# Reading substitutions in a minibinder against RlmB

The target is RlmB, a 23S rRNA (guanosine-2'-O-)-methyltransferase from Streptomyces noursei: MEAADLLVAIPMAGQVESLNVGVAAGISMYELRTRMVLAMLTERIRGSLGRDLSLTGRLIRDAFDHAMREAAGLSSAQLIAMMVIAAEKRTSATELRLDLGVGSGELDALIAPLTERGWLTQDGDGYIPTPAGEQALAALWPIHQQIEQSLLADLSVDERTMLRQLLGRVQHNATALLRQR

The starting design is a minibinder of 67 residues: SDDDDEEARFFRRQLIRSDPFLYWIVKEWLRQNGFDQRYFRVEGNILYYRDADGNPKETPLEDVTVQ

Backbone model:
């Protein structure tokens, strides 16, 4: 809860003398805004689809991460790195750091085990996948599909179709919010 | 254009971070079909891409398969 943001949002109309009278009025306005914010937060918490979606997405990611760690010993970041390198056929360390949102030391630590496994090689300032690395990723795909099937096991075909359409609409709105100029 | 490049990087990073397997499959599909490798996005169940001539296209993800 960010009460300081609420206090900053209280408008001040103006004059030095109105500041003293405005402090009493500002406390009343602050109390009204606080009640409105709490009511909005209570409603959002009790009925918030956004919270449900966030929790669901986090649990699903954890389930995939667990399965990939068991199958191949890969962290989420290592899987992303390997998939990007394989998809691009060559990726610079600079671009990969930007894609992952990590620093150079952190990238080196992620990459070293993949190189040791023979899944990629360094090529100048970047990385290239090997056939062994591409085969390893392809072998993980059926395991990924099995986890998805397990996650959706209790949903009918019609329910899966509707869920996908609804999620697409929410994702579109979230994307629009992130790209606001 | 610079705006197109910025948009492509935004969607690329979102896909890479959320579904790297799908990113891999989409990139291979684009390559196998000779489609543009840079300007694409996935929103919902639809891949929006550009064909070899740069014309905007879309296809359901269920149609995106690789050999």
């Amino acid at each position: 809860m960010e009460a300081a943001d609420l206090l900053v949002a209280i408008p001040m109309a103006g004059q030095v003398e109105s500041l003293n009278v405005g402090v009493a009025a500002g406390i009343s306005m602050y109390e009204l805004r606080t009640r409105m914010v709490l009511a909005m937060l209570t409603e959002r918490i009790r009925g918030s689809l956004g919270r449900d979606l966030s929790l669901t997405g986090r649990l699903i990611r954890d389930a995939f991460d667990h399965a990939m760690r068991e199958a191949a010993g890969l962290s989420s970041a290592q899987l992303i790195a390997m998939m990007v390198i394989a998809a691009e056929k060559r990726t610079s360390a600079t671009e990969l750091r930007l894609d992952l949102g990590v620093g150079s030391g952190e990238l080196d630590a992620l990459i070293a085990p993949l190189t040791e496994r023979g899944w990629l090689t360094q090529d100048g300032d970047g990385y290239i996948p090997t056939p062994a690395g591409e085969q390893a990723l392809a072998a993980l795909w059926p395991i990924h599909q099995q986890i998805e099937q397990s996650l959706l096991a209790d949903l009918s075909v019609d329910e899966r179709t509707m869920l996908r359409q609804l999620l697409g609409r929410v994702q579109h709105n979230a994307t629009a919010l992130l790209r606001q100029r | 254009s610079d705006d197109d490049d910025e948009e492509a990087r935004f969607f690329r990073r979102q896909l890479i971070r959320s579904d790297p397997f799908l990113y891999w499959i989409v990139k291979e599909w684009l390559r196998q079909n000779g489609f543009d490798q840079r300007y694409f996005r996935v929103e919902g169940n639809i891949l929006y891409y550009r064909d070899a001539d740069g014309n905007p296209k879309e296809t359901p993800l269920e149609d995106v398969t690789v050999q």

The site is mostly helical. The binder's second helix lies against a largely nonpolar patch that includes target I80, M83, A87 and W141, bordered by the charged E88 and K89. Its first helix reaches target V84, D99, T175 and R179.

All structures and binding outcomes here are computed, not measured. Each candidate is compared with its parent, the best design so far.

## R12Y and I25A

How does a candidate carrying R12Y and I25A fare against the parent? It is predicted to fare about equally.

Binder R12 forms salt bridges with target E88 and D99, whereas tyrosine hydrogen bonds to D99 and rests against it. At binder position 25, alanine still touches target W141, which binder W24 now meets too. The new contacts may offset the lost ones, and neither substitution is kept.

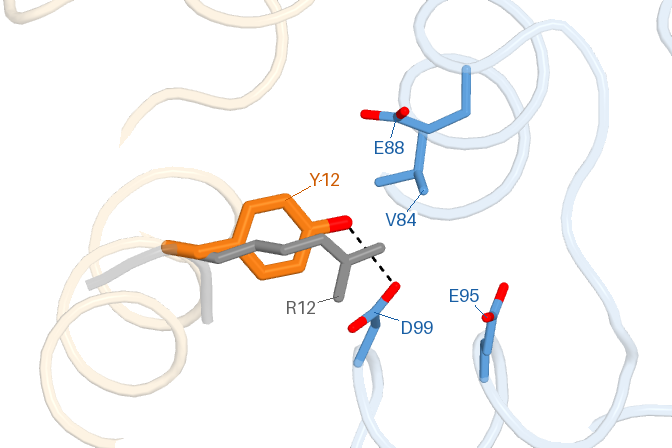
R12Y near target E88 and D99, with the old side chain in gray, the new one in orange and target residues in blue. These views use one predicted model apiece and draw its polar contacts as dashes; some don't hold up in repeat predictions, and the text doesn't count them.

## F11W

If the binder carried F11W, would it bind more strongly? No, predicted binding stays about the same.

Phenylalanine and tryptophan both lie against target T175 from the first helix, so the larger ring finds no new partner. Binder E7 also stops packing against target R179. The parent stays.

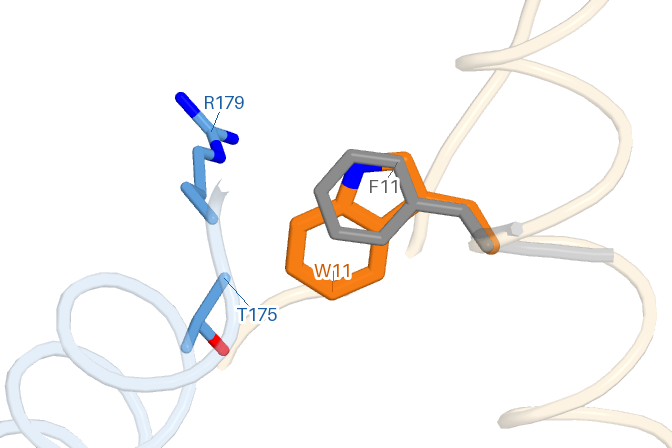
F11W with target T175 and R179.

## F21L

Would F21L be expected to raise or lower binding? Neither; it likely leaves binding unchanged.

Binder F21, in the second helix, sits among target M83, L140, W141 and H144. Leucine keeps all but L140. Elsewhere, binder I16 loses target D99 and binder W24 loses M83, while the binder's G44 backbone gains a hydrogen bond to target Q171. Leucine seems an adequate nonpolar filler, but F21 is retained.

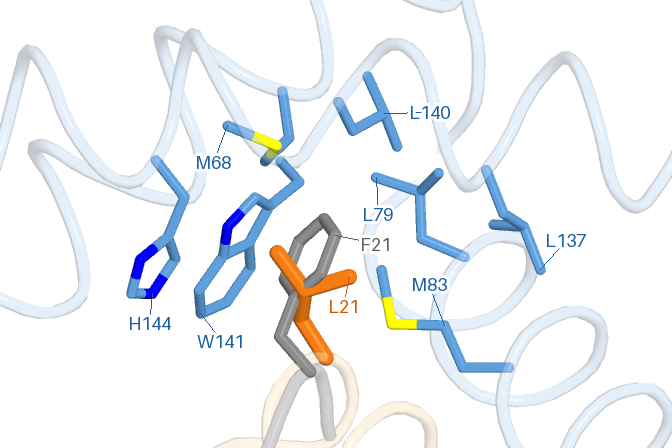
F21L among target M83, L140, W141 and H144.

## I16V

How does the I16V candidate compare with the parent? The two are predicted to be about level.

In the first helix, binder I16 touches target V84 and D99. Valine, a carbon shorter, reaches only V84, and binder E43 comes against target H172. The trim appears tolerable but is not carried forward.

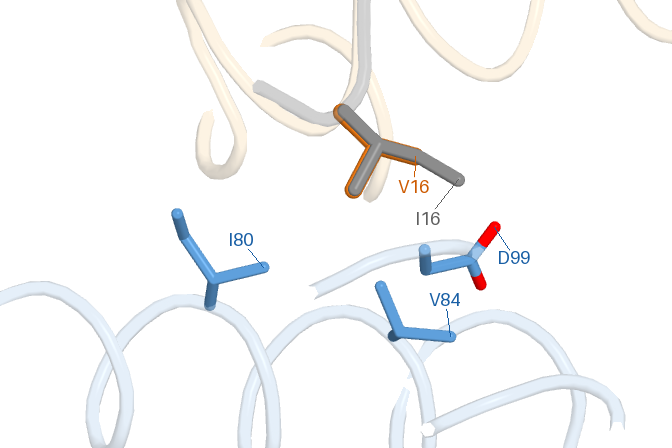
I16V with target I80, V84 and D99.

## R31A

Would R31A strengthen binding? No, the computed binding is much the same.

Binder R31, in the second helix, hydrogen bonds to the backbone of target A87 but also lies against the positive K89. Alanine makes no lasting contact. Losing a hydrogen bond and relieving a repulsion may roughly cancel, and the parent keeps R31.

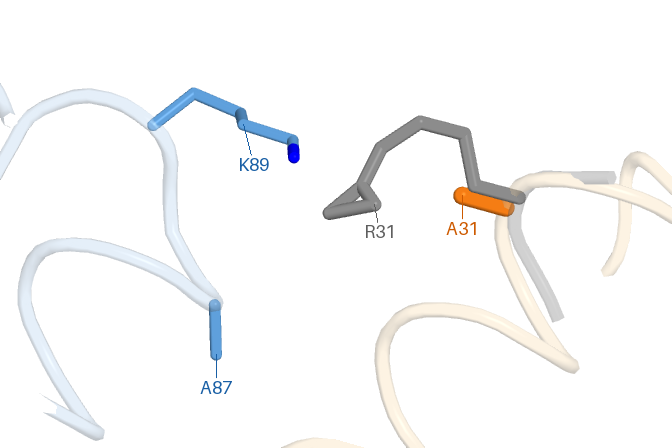
R31A with target A87 and K89.

## E7D

Should E7D move predicted binding up or down? Most likely in neither direction.

The shorter aspartate keeps the first helix's salt bridge to target R179 but no longer packs against it. Binder E43 now touches target H172, and the binder's G44 backbone hydrogen bonds to target Q171. These look like minor exchanges, and E7 remains.

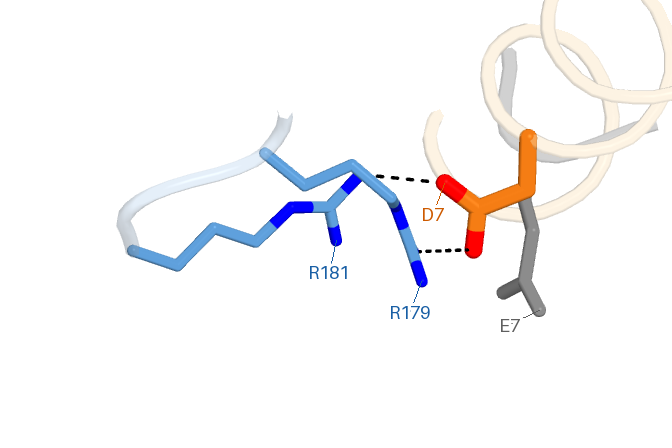
E7D with target R179 and R181.

## E43Q

How does a candidate with E43Q fare? About as well as the parent, by prediction.

Binder E43, on the first strand, only grazes target H172 and T175, and glutamine just brushes H172. With so little contact, the negative charge probably contributes little in this parent, which is retained.

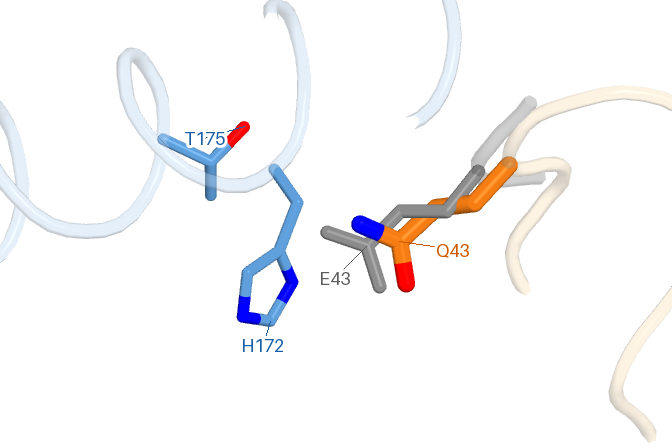
E43Q with target H172 and T175.

## K27E

If the binder carried K27E, would its hold tighten? No, modelled binding stays about the same.

Binder K27, in the second helix, rests on target A87 and forms a salt bridge with E88. Glutamate keeps the A87 contact but puts a negative charge beside E88. That the reversal is tolerated suggests the bridge is worth little, perhaps because water screens it. K27 stays.

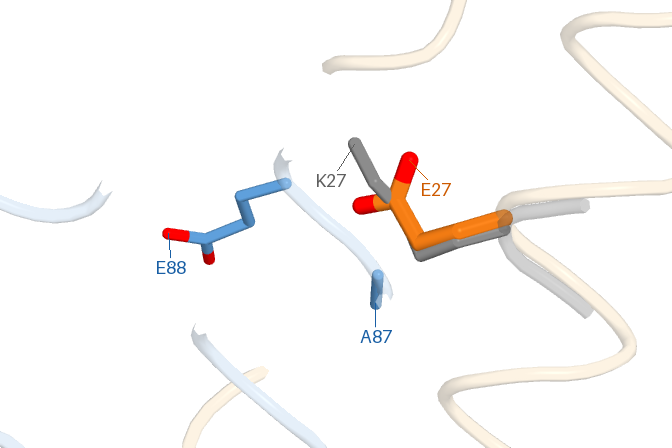
K27E with target A87 and E88.

## P20F and F21Q

Would P20F together with F21Q be expected to raise or lower binding? Lower it, and by a large margin.

In the parent, binder P20 contacts target I80 and M83, while F21 lies among M83, L140, W141 and H144. The candidate cannot be placed reliably, so its contacts are unknown. A bulky ring at 20 might crowd the site, and a polar amide at 21 might suit it poorly, but the effects cannot be separated. Both substitutions are dropped.

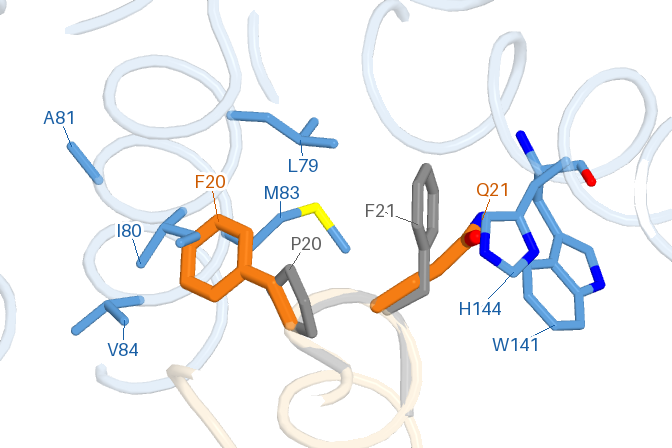
P20F and F21Q laid onto the parent's pose, with target I80, M83, W141 and H144.

## R12E

How does R12E fare against the parent? It is predicted to fare about equally.

Glutamate gives up the salt bridges to target E88 and D99 and sits near the like charge of E88. Binder K27 also loses its bridge to E88, while binder Y23 gains contact with target V84. Charge pairing along this edge again appears dispensable, and the parent is unchanged.

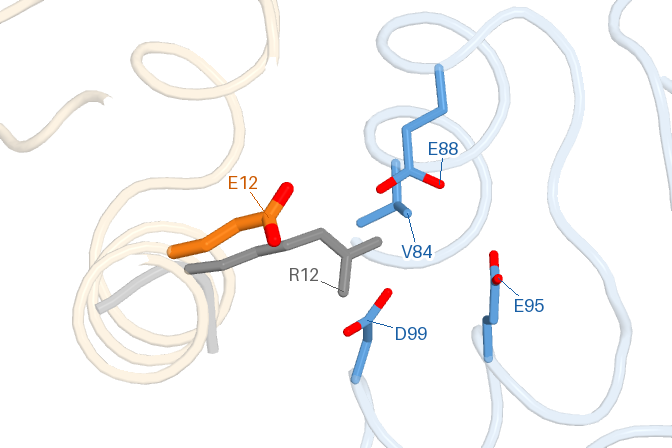
R12E with target E88, E95 and D99.

## Y23F

Would binding get stronger with Y23F? Yes, it is predicted to strengthen.

Binder Y23, in the second helix, touches target A87 and hydrogen bonds to E88. Without the hydroxyl, that bond is gone and the ring lies against both V84 and A87. A hydroxyl is costly to pull out of water, so a plain ring may suit this nonpolar surface better. This candidate becomes the parent.

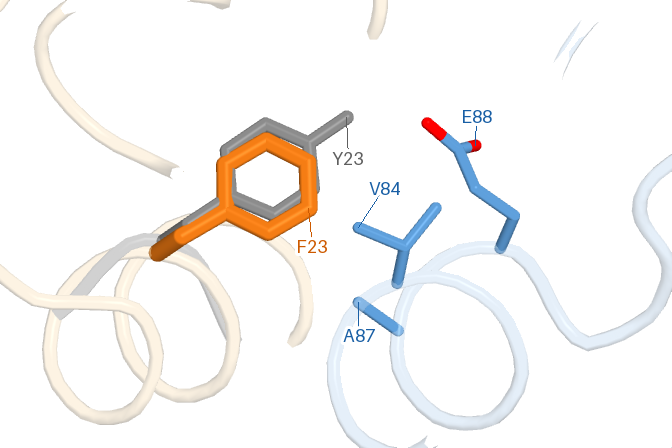
Y23F with target V84, A87 and E88.

## P20N

Is P20N expected to raise or lower binding? Lower it, most likely by a great deal.

Proline meets target I80 and M83, but with asparagine no trustworthy bound arrangement emerges. A plausible reason is that the amide finds no hydrogen-bond partner among these greasy side chains. The substitution is discarded.

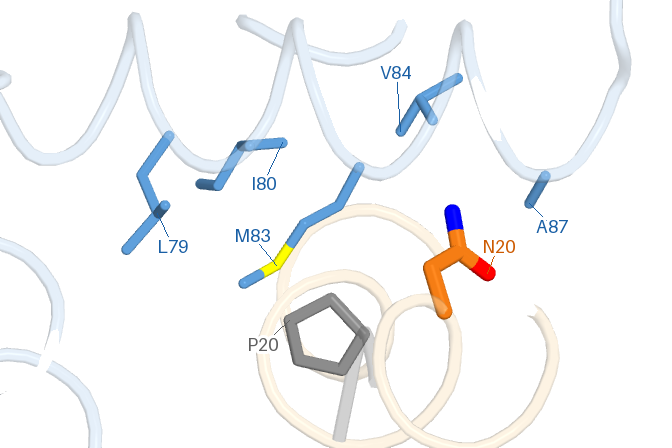
P20N with target L79, I80, M83 and V84.

## F11W and P20I

How does a candidate combining F11W and P20I fare? It is predicted to fare better than the parent.

Binder W11 keeps the contact with target T175, and I20 keeps those with I80 and M83. Binder F10 loses target T175, and binder W24 loses A86 and L137, so the contacts alone do not explain the gain. Isoleucine may fit the nonpolar patch more snugly, and F11W made little difference in an earlier parent, but P20I is not tested alone. Both substitutions pass into the new parent.

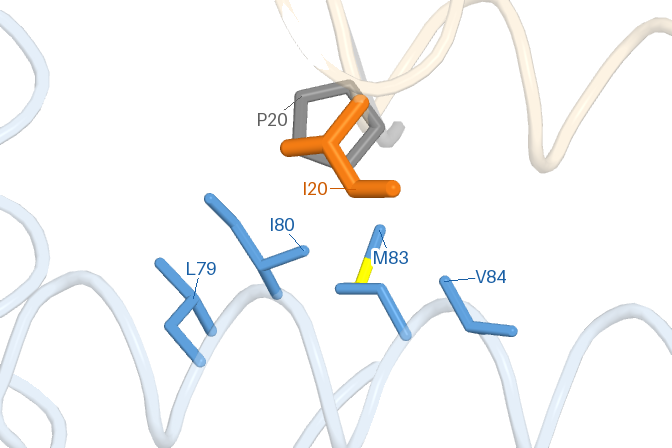
P20I with target L79, I80, M83 and V84.

## F10L

If the binder carried F10L, would it bind more strongly? No, predicted binding weakens instead.

Neither residue holds a steady target contact from this first-helix position, yet the binder shifts. Binder R9 gains a salt bridge to target E95, and I16 meets target A87 and E88. Meanwhile binder R12, I20 and F21 lose target D99, I80 and M68, respectively. The effect seems indirect, with F10 perhaps helping to seat the helices. The parent keeps it.

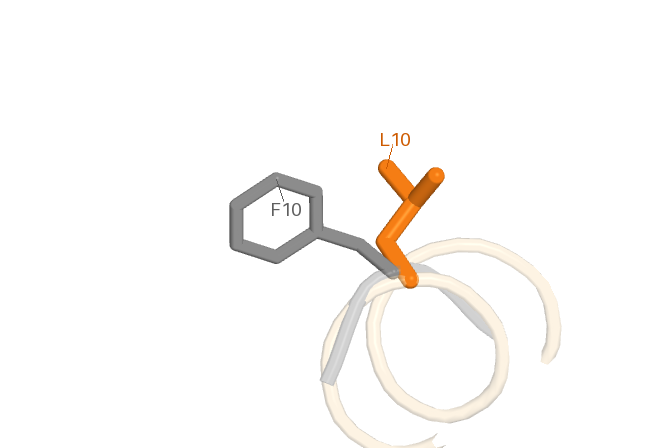
F10L, with the parent laid onto the candidate's pose and no target residue near enough to draw.

## F21I

Would F21I be expected to raise or lower binding? Lower it, most likely.

In this parent, binder F21 reaches target M68, M83, L140, W141 and H144. Isoleucine loses M68 and L140. Leucine, of equal size, was tolerated earlier, so the cost may reflect isoleucine's branching near the backbone, or the M68 contact that the earlier parent lacked. F21 stays.

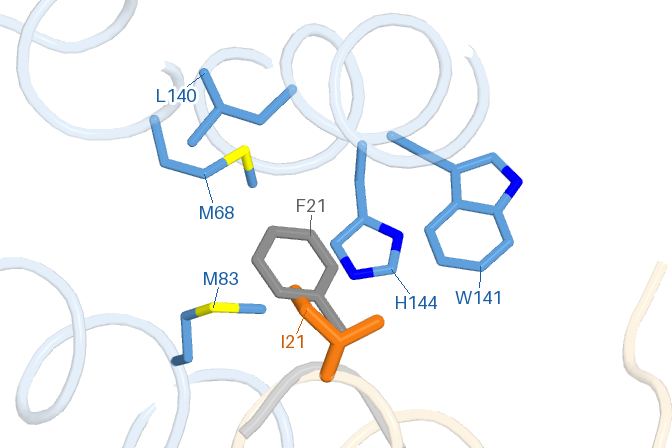
F21I among target M68, M83, L140, W141 and H144.

## E43K

How does the E43K candidate compare with the parent? It is predicted to fare worse.

Binder E43 now hydrogen bonds to target H172. Lysine does too, and also lies against it, so the contacts do not account for the decline. Since neutral glutamine was tolerated in an earlier parent, a positive charge or a longer chain may be the trouble. E43 is retained.

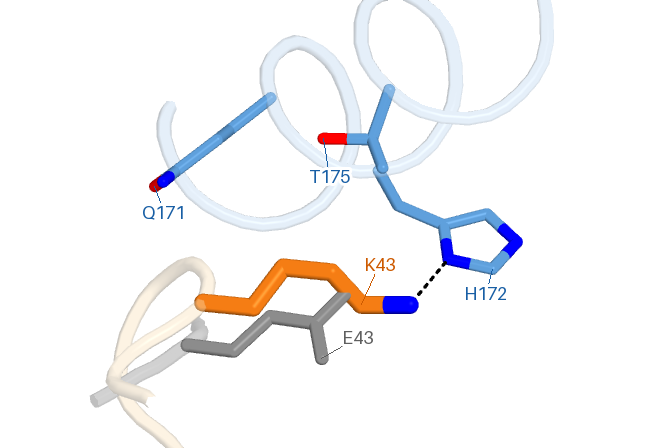
E43K with target Q171, H172 and T175.

## F21R

Would F21R make binding stronger? No, the modelled binding gets weaker.

Arginine keeps target W141 and H144 and forms a salt bridge with E148, but gives up M68, M83 and L140. The binder also moves: its R9 and R13 engage target E95 and its I16 meets A87, while R12 and I16 lose target D99 and F23 loses V84. The new charge pairs apparently cannot repay the lost nonpolar packing, and the parent stands.

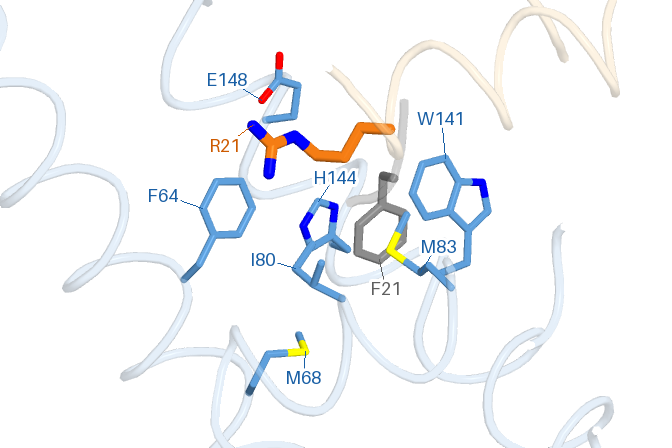
F21R with target M68, M83, W141, H144 and E148.

## W24Y

Relative to the parent, is W24Y expected to raise or lower binding? Raise it, most likely.

Binder W24, in the second helix, touches only target M83 and A87 in this parent. Tyrosine keeps both and adds A86 and W141, while binder I20 gains target L79. The smaller ring may let the helix settle more closely. The substitution is kept.

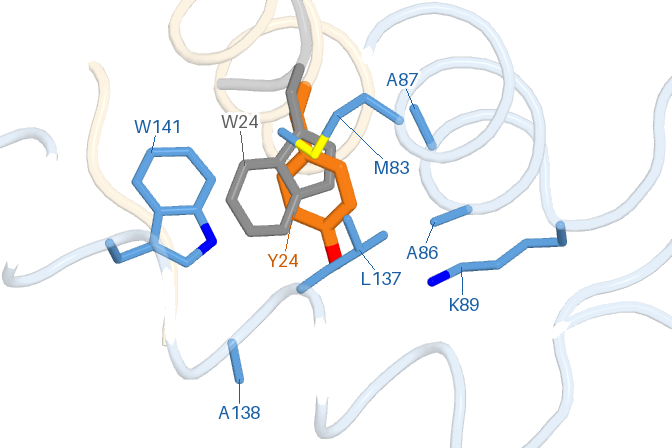
W24Y with target M83, A86, A87 and W141.

## What the target asks of a binder

The best design overall carries F11W, P20I, Y23F and W24Y, and is predicted to bind far better than the start: SDDDDEEARFWRRQLIRSDIFLFYIVKEWLRQNGFDQRYFRVEGNILYYRDADGNPKETPLEDVTVQ

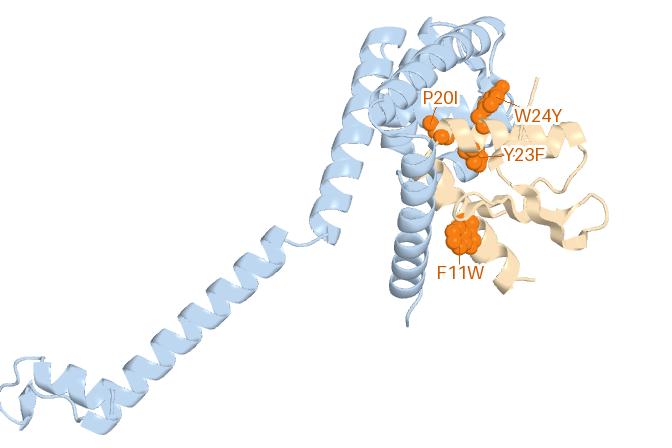
The final complex, with the target in pale blue, the binder in pale orange and side chains that differ from the start as orange spheres.

The predictions favor a closely fitted, largely nonpolar face on the binder's second helix. Position 20 suits isoleucine, introduced alongside W11, against target L79, I80 and M83. Position 21 suits phenylalanine, which spans target M68, M83, L140, W141 and H144. Phenylalanine is preferred to tyrosine at 23, over target V84 and A87, and tyrosine to tryptophan at 24, among M83, A86, A87 and W141.

The surrounding charges appear more forgiving: the substitutions tried at binder positions 7, 12, 27 and 31 leave the starting design's predicted binding about unchanged. The predictions argue against asparagine at binder position 20, P20F paired with F21Q, isoleucine or arginine at 21, and lysine at 43. They also favor keeping binder F10 over leucine, even though it makes little direct contact with the target.